User: Which surface of the divalent-cation tolerance protein CutA, from Thiotrichaceae, does this 88-residue minibinder cover?

Target: MNDTLLVVTTVPEQQIARNLAKAVLAENLAAYISIIPHAASIYKWQQDICETDEYLLLIKTQQSCYSRLQTFIRANRRYKRPNVIALPTTQGLPAYLGWIKESTQA

Starting binder: SREELERVARGFRRLMREVYEENRDKLSEAAAEYLYEVLLSTARDIIREMEEKGEPFDEKKVLRTVFEDVDNPFAKEAARRYLEILNQ

Structure prediction before any mutation:
Amino acid sequence: MNDTLLVVTTVPEQQIARNLAKAVLAENLAAYISIIPHAASIYKWQQDICETDEYLLLIKTQQSCYSRLQTFIRANRRYKRPNVIALPTTQGLPAYLGWIKESTQA
Amino acid sequence: SREELERVARGFRRLMREVYEENRDKLSEAAAEYLYEVLLSTARDIIREMEEKGEPFDEKKVLRTVFEDVDNPFAKEAARRYLEILNQ
Repeated sequence: MNDTLLVVTTVPEQQIARNLAKAVLAENLAAYISIIPHAASIYKWQQDICETDEYLLLIKTQQSCYSRLQTFIRANRRYKRPNVIALPTTQGLPAYLGWIKESTQA
Repeated sequence: SREELERVARGFRRLMREVYEENRDKLSEAAAEYLYEVLLSTARDIIREMEEKGEPFDEKKVLRTVFEDVDNPFAKEAARRYLEILNQ
């Protein structure tokens, strides 16, 4: 059984994305983060269709890290649109999964 | 105003540094800097909202609102300490 998670979130600014990525790596809360610019986010909010450009973060981590990782992603409760989900993984190269686990040890 | 935000920023930088120094086994310097940025960004938004409503600057109200609005425990502790200083 594999405890690796792919955590998906967005942030509005490149500097926030980069600083968050560096912070969670330094905390050993993630092994690897891809930041994808120019994500068009389209959604309903209070009866309006909203569009915004954001930075999409793909965060590779493990289940034991999720709760602490979430506190850094959602450090400011003023953002009323939670946009963080964690996806379990079912398969992966064993060495890569092992590296992720090793990289997220305290 | 700019002077008011700068005062709050200096307070948060000092207090976040204190929290970091007390928690170096649990909190990296990079994470502490990120949390300082969160505190400052939150305060900036609150001050702007007060100005838009025509409300006078009230440092205690700003800091109380920051404390209520941040979720990270280390950032929340820095905001709590700031409030304690203001209540002395």

Advisor: It covers two helices and an adjoining loop. The target offers a nonpolar patch at Leu20, Ala23 and Phe72, with polar neighbors including Glu27, Asn76, Arg77 and Arg78. All structures and outcomes here are computed predictions, with no binding measurements behind them. Each round mutates the parent, the best binder so far.

User: What does Glu37 to Asn do?

Advisor: Glu37, on the binder's second helix, hydrogen-bonds to target Asn19. The mutation is computed to be neutral, so the parent stays. Asn bonds to target Gln15 instead, perhaps an even trade.

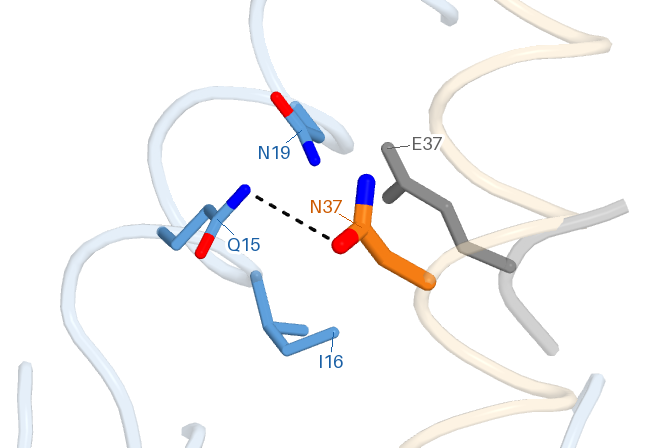
Glu37 to Asn, with the old side chain gray, the new one orange, and target Gln15, Ile16 and Asn19 blue. Here and below, any dashes link polar atoms that lie close in one sampled model; the text counts only contacts that most of the models share.

User: And Val38 to Ile, next door?

Advisor: Val38 rests against target Ala75 and Asn76. Predicted binding hardly changes, and Val stays. Ile also reaches target Ile16, and binder Arg44 pairs with target Glu13, but contacts lost elsewhere may offset these gains.

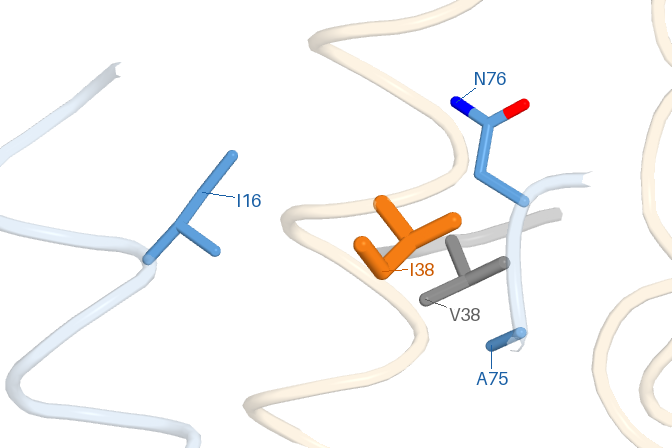
Val38 to Ile, with target Ile16, Ala75 and Asn76.

User: What about Val70 to Tyr?

Advisor: This loop residue only grazes target Ala75. The variant is expected to be a weaker binder and is dropped. It has no reliable placement on the target; possibly the loop cannot accommodate a large ring.

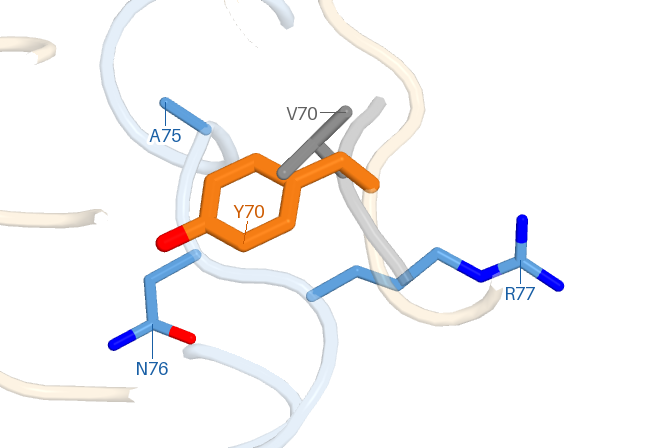
Val70 to Tyr, with target Ala75, Asn76 and Arg77.

User: Val38 to Trp together with Asp71 to Phe?

Advisor: Val38 contacts target Ala75 and Asn76, while the binder's loop residue Asp71 makes a backbone hydrogen bond with Ala75 and a salt bridge with target Arg77. The pair is computed to be unfavorable. Its binding geometry is uncertain, and either added bulk or lost charge could be responsible.

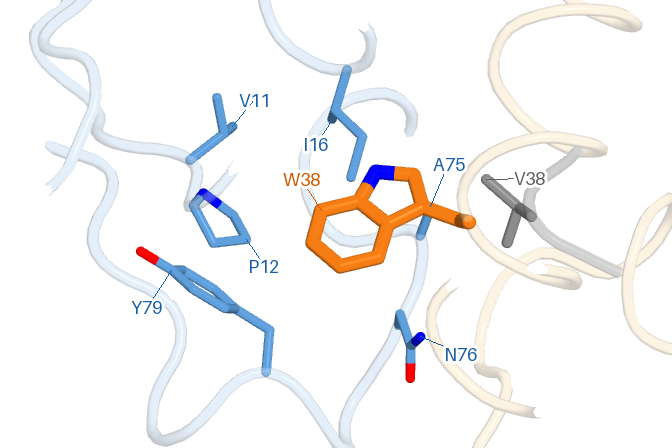
Val38 to Trp, with target residues including Ile16, Ala75, Asn76 and Tyr79.

User: How about Val38 to Leu?

Advisor: Replacing the Val beside target Ala75 and Asn76 with Leu is expected to hurt greatly. No dependable complex emerges. Since Ile is tolerated at the same size, branching close to the backbone may matter here.

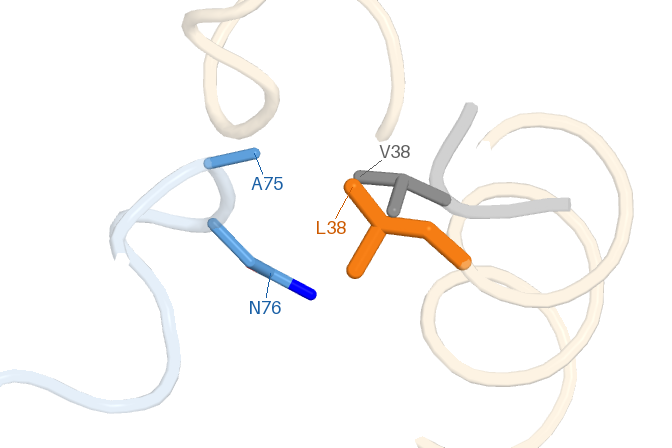
Val38 to Leu, with target Ala75 and Asn76.

User: What happens with Asn72 to His?

Advisor: Asn72, in a binder loop, hydrogen-bonds to target Thr71. This mutation is expected to help and joins the parent. His lies against target Thr71, Phe72 and Ala75, and binder Asp71 gains packing with Ala75. The flat ring probably covers this partly nonpolar spot better than a small amide.

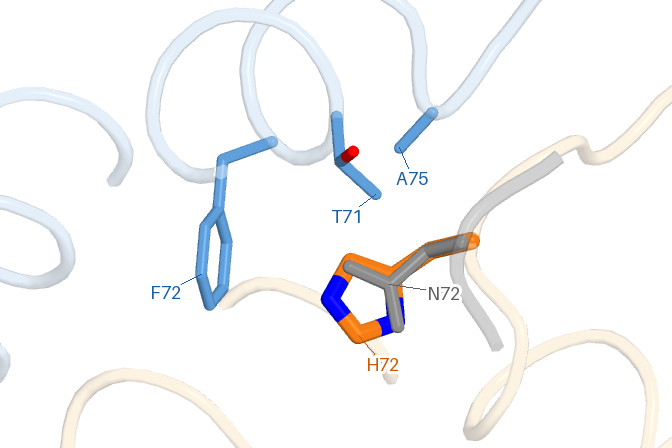
Asn72 to His, with target Thr71, Phe72 and Ala75.

User: And Val38 to Met on that parent?

Advisor: Val38 still meets target Ala75 and Asn76. Met is computed to be unfavorable and is not kept. It retains both partners, but binder Asp71 loses its packing with Ala75, suggesting that the long, unbranched chain disturbs the nearby fit.

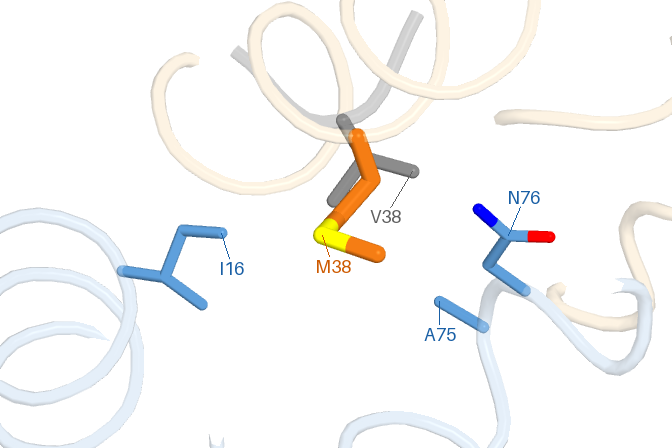
Val38 to Met, with target Ile16, Ala75 and Asn76.

User: What of Thr42 to Leu with Pro56 to Glu?

Advisor: Thr42, on the second helix, hydrogen-bonds to target Asn76 and touches target Arg78; Pro56 sits in a loop without a lasting target contact. The variant is expected to be a stronger binder, so both mutations carry forward. Leu nestles against Asn76 and Arg78, binder Ala31 gains contact with target Ala23, and Glu56 finds no steady partner. Leu may suit the hydrocarbon stretch of the arginine, but neither mutation can be credited alone.

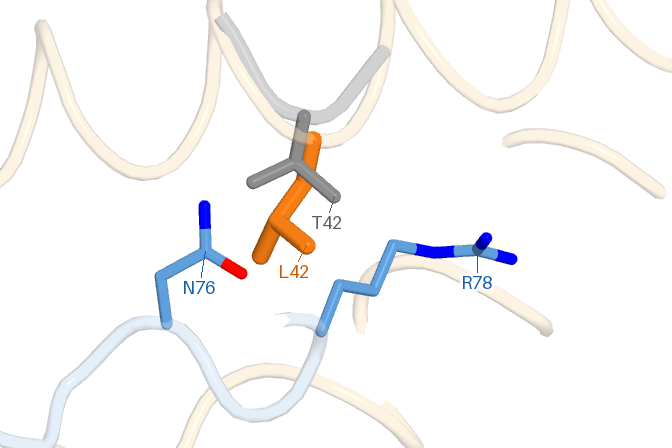
Thr42 to Leu, with target Asn76 and Arg78.

User: Tyr34 to Ile with Asp69 to Tyr?

Advisor: Tyr34, on the second helix, covers target Asn19, Leu20, Ala23 and Phe72 and hydrogen-bonds to the Phe72 backbone. Asp69, on the third, has a backbone bond to target Arg77 and a salt bridge to target Arg78. Changing both is computed to be strongly unfavorable. The variant cannot be placed with confidence, plausibly because both a broad ring and a charge pair disappear.

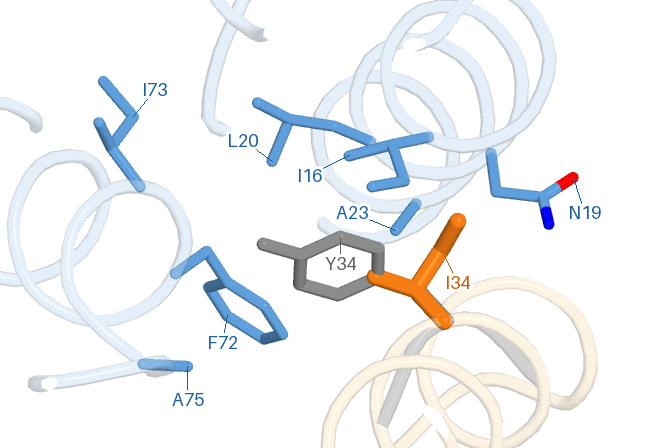
Tyr34 to Ile overlaid on the parent's pose, with target residues including Asn19, Leu20, Ala23 and Phe72.

User: And Tyr34 to Val with Val38 to Phe?

Advisor: Tyr34 spans the target's two helices, and Val38 meets target Ala75 and Asn76. This combination is expected to be a much weaker binder, with no trustworthy arrangement. A ring one turn along apparently cannot substitute for the tyrosine, though the two effects cannot be separated.

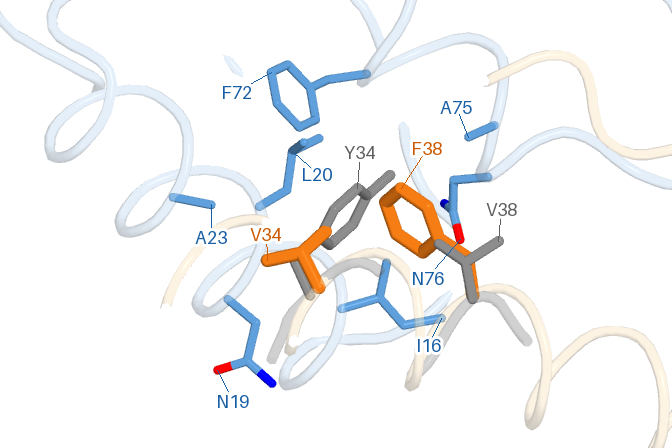
Tyr34 to Val and Val38 to Phe, with target residues including Leu20, Phe72, Ala75 and Asn76.

User: What does Leu27 to Phe do?

Advisor: Leu27, in a binder loop, just brushes target Glu27. The predicted effect is negligible, and Leu stays. Phe is equally peripheral, so its ring probably has little to cover; binder Ala31 loses contact with target Ala23.

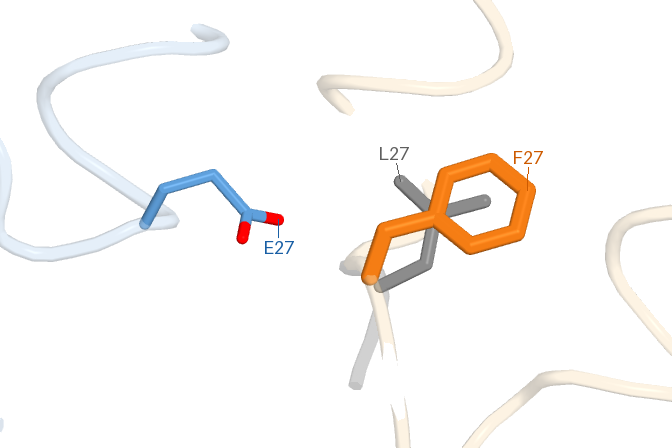
Leu27 to Phe, with target Glu27.

User: Val8 to Ile?

Advisor: Val8, on the first helix, has no consistent target partner. The mutation is computed to make little difference and is left out. Ile has no partner either. Elsewhere, binder Glu37 bonds to target Asn19 while binder Ala31 leaves target Ala23.

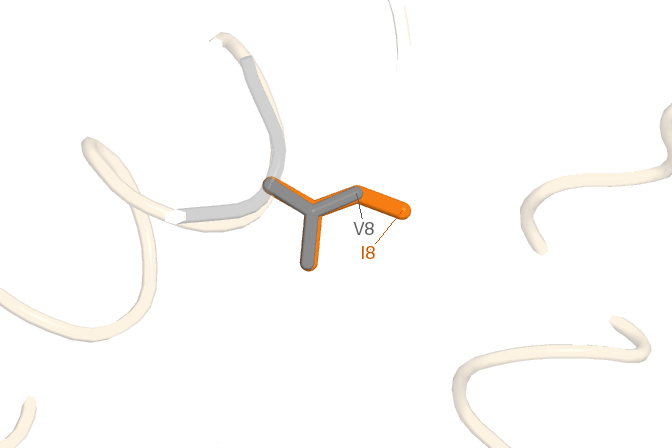
Val8 to Ile, with no target residue near enough to draw.

User: How about Ser28 to Phe with Glu49 to Arg?

Advisor: Ser28, in a loop, touches target Ala26 and hydrogen-bonds to target Glu27 through both backbone and side chain. Glu49, on the second helix, forms a salt bridge with target Arg78. Together the mutations are expected to hurt severely. The contacts become uncertain, but Phe lacks the hydroxyl and Arg could repel Arg78, so either may contribute.

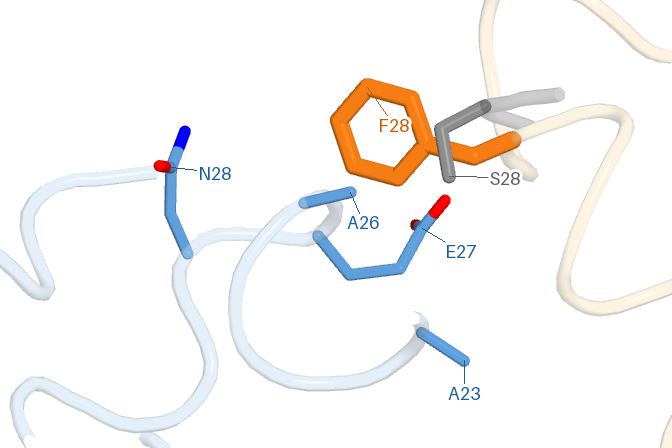
Ser28 to Phe overlaid on the parent's pose, with target Ala23, Ala26, Glu27 and Asn28.

User: And Ser28 to Ala with Leu35 to Met?

Advisor: Ser28 engages target Ala26 and Glu27, and Leu35, on the second helix, leans on target Phe72. The pair is computed to be highly unfavorable. Ala keeps the packing and backbone bond but loses the side-chain bond to Glu27. Met adds target Ala75, while binder Ala31 loses target Ala23. The missing hydroxyl is a plausible cause, although Met could also be responsible.

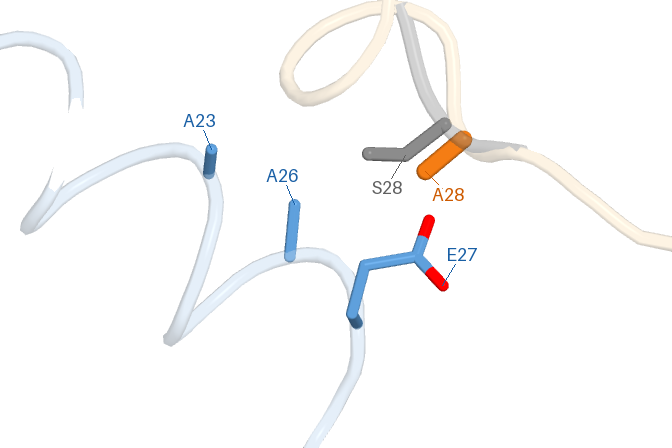
Ser28 to Ala, with target Ala23, Ala26 and Glu27.

User: What about Ser41 to Ala?

Advisor: Ser41, on the second helix, skims target Asn76. Binding is expected to stay about level, and the parent stands. Ala makes the same faint contact, and binder Glu37 bonds to target Asn19. This hydroxyl seems dispensable.

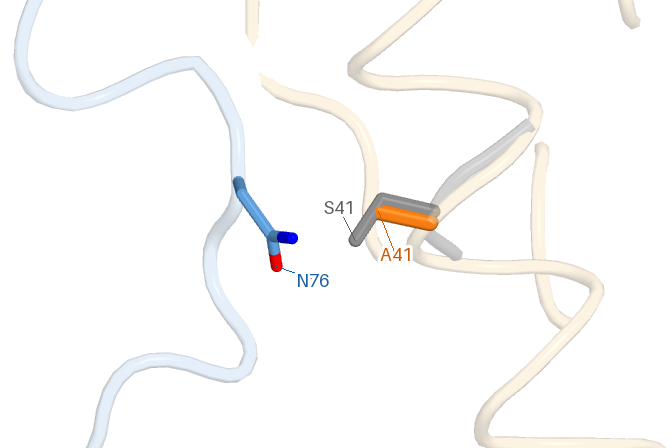
Ser41 to Ala, with target Asn76.

User: Glu37 to Val?

Advisor: In this parent, Glu37 scarcely reaches target Asn19. Val is computed to be favorable and is carried forward. It sits against target Gln15, although binder Ala31 and Leu35 lose contact with target Ala23 and Phe72, respectively. Given the neutral result with Asn, nonpolar packing may be worth more here than an exposed hydrogen bond.

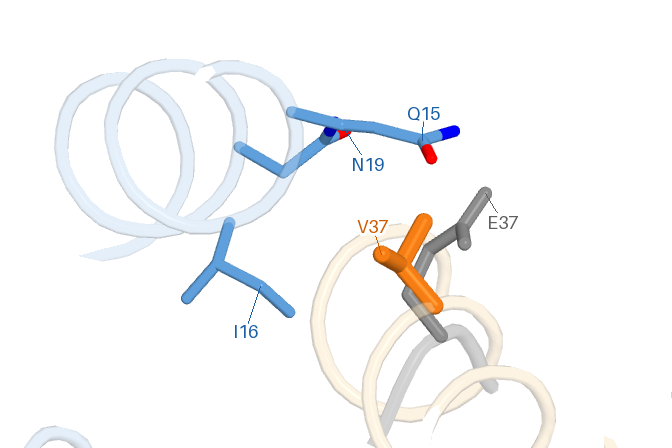
Glu37 to Val, with target Gln15, Ile16 and Asn19.

User: And Tyr34 to Arg?

Advisor: Tyr34 lies across target Asn19, Leu20, Ala23 and Phe72. With Arg, the design is expected to be a far weaker binder, so Tyr stays. No clear binding mode remains. A flexible, charged chain probably cannot replace the ring on this largely nonpolar patch, consistent with both double mutants that remove it.

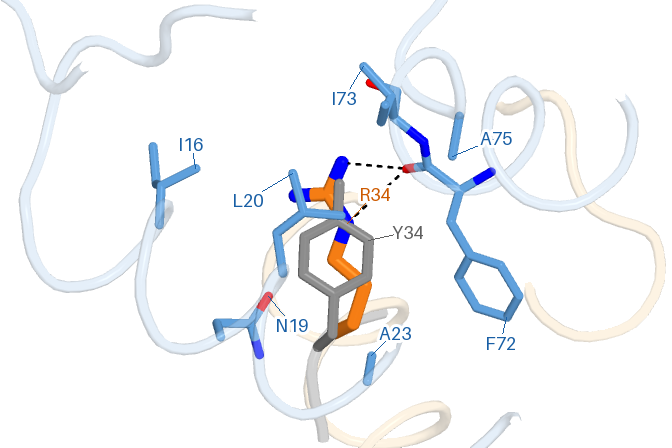
Tyr34 to Arg, with target residues including Asn19, Leu20, Ala23 and Phe72.

User: Which design is best overall?

Advisor: The one carrying Glu37 to Val, Thr42 to Leu, Pro56 to Glu and Asn72 to His. It is expected to be a much stronger binder than the start, and its interface is predicted with confidence.

Final binder: SREELERVARGFRRLMREVYEENRDKLSEAAAEYLYVVLLSLARDIIREMEEKGEEFDEKKVLRTVFEDVDHPFAKEAARRYLEILNQ

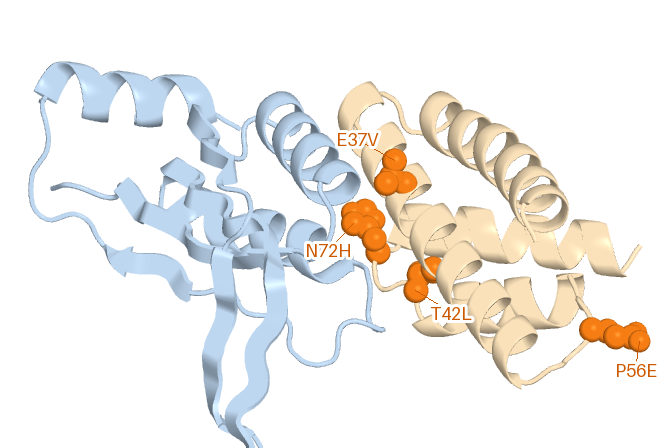
The final complex, with the target pale blue, the binder pale orange and the mutated side chains as orange spheres.

User: What does this target want from a binder?

Advisor: The predictions favor Tyr at binder position 34, spanning the target's helices, and a beta-branched residue at 38, Val or Ile, against target Ala75 and Asn76. Around these, they favor packing from Val37 on target Gln15 and His72 on target Thr71 and Phe72. Leu42 on target Asn76 and Arg78 is supported only alongside Glu56.

The modelled polar contacts join binder Ser28 to target Glu27, binder Arg44 to target Glu13, and binder Glu49 and Asp69 to target Arg78. Backbone bonds also link binder Asp69 and Asp71 to target Arg77 and Ala75.

The predictions disfavor replacing binder Tyr34, placing Leu or Met at 38, and placing Tyr at 70. Aromatics at 38, or removing the hydroxyl at 28 or the acids at 49, 69 and 71, also look risky, though that evidence comes only from paired mutations.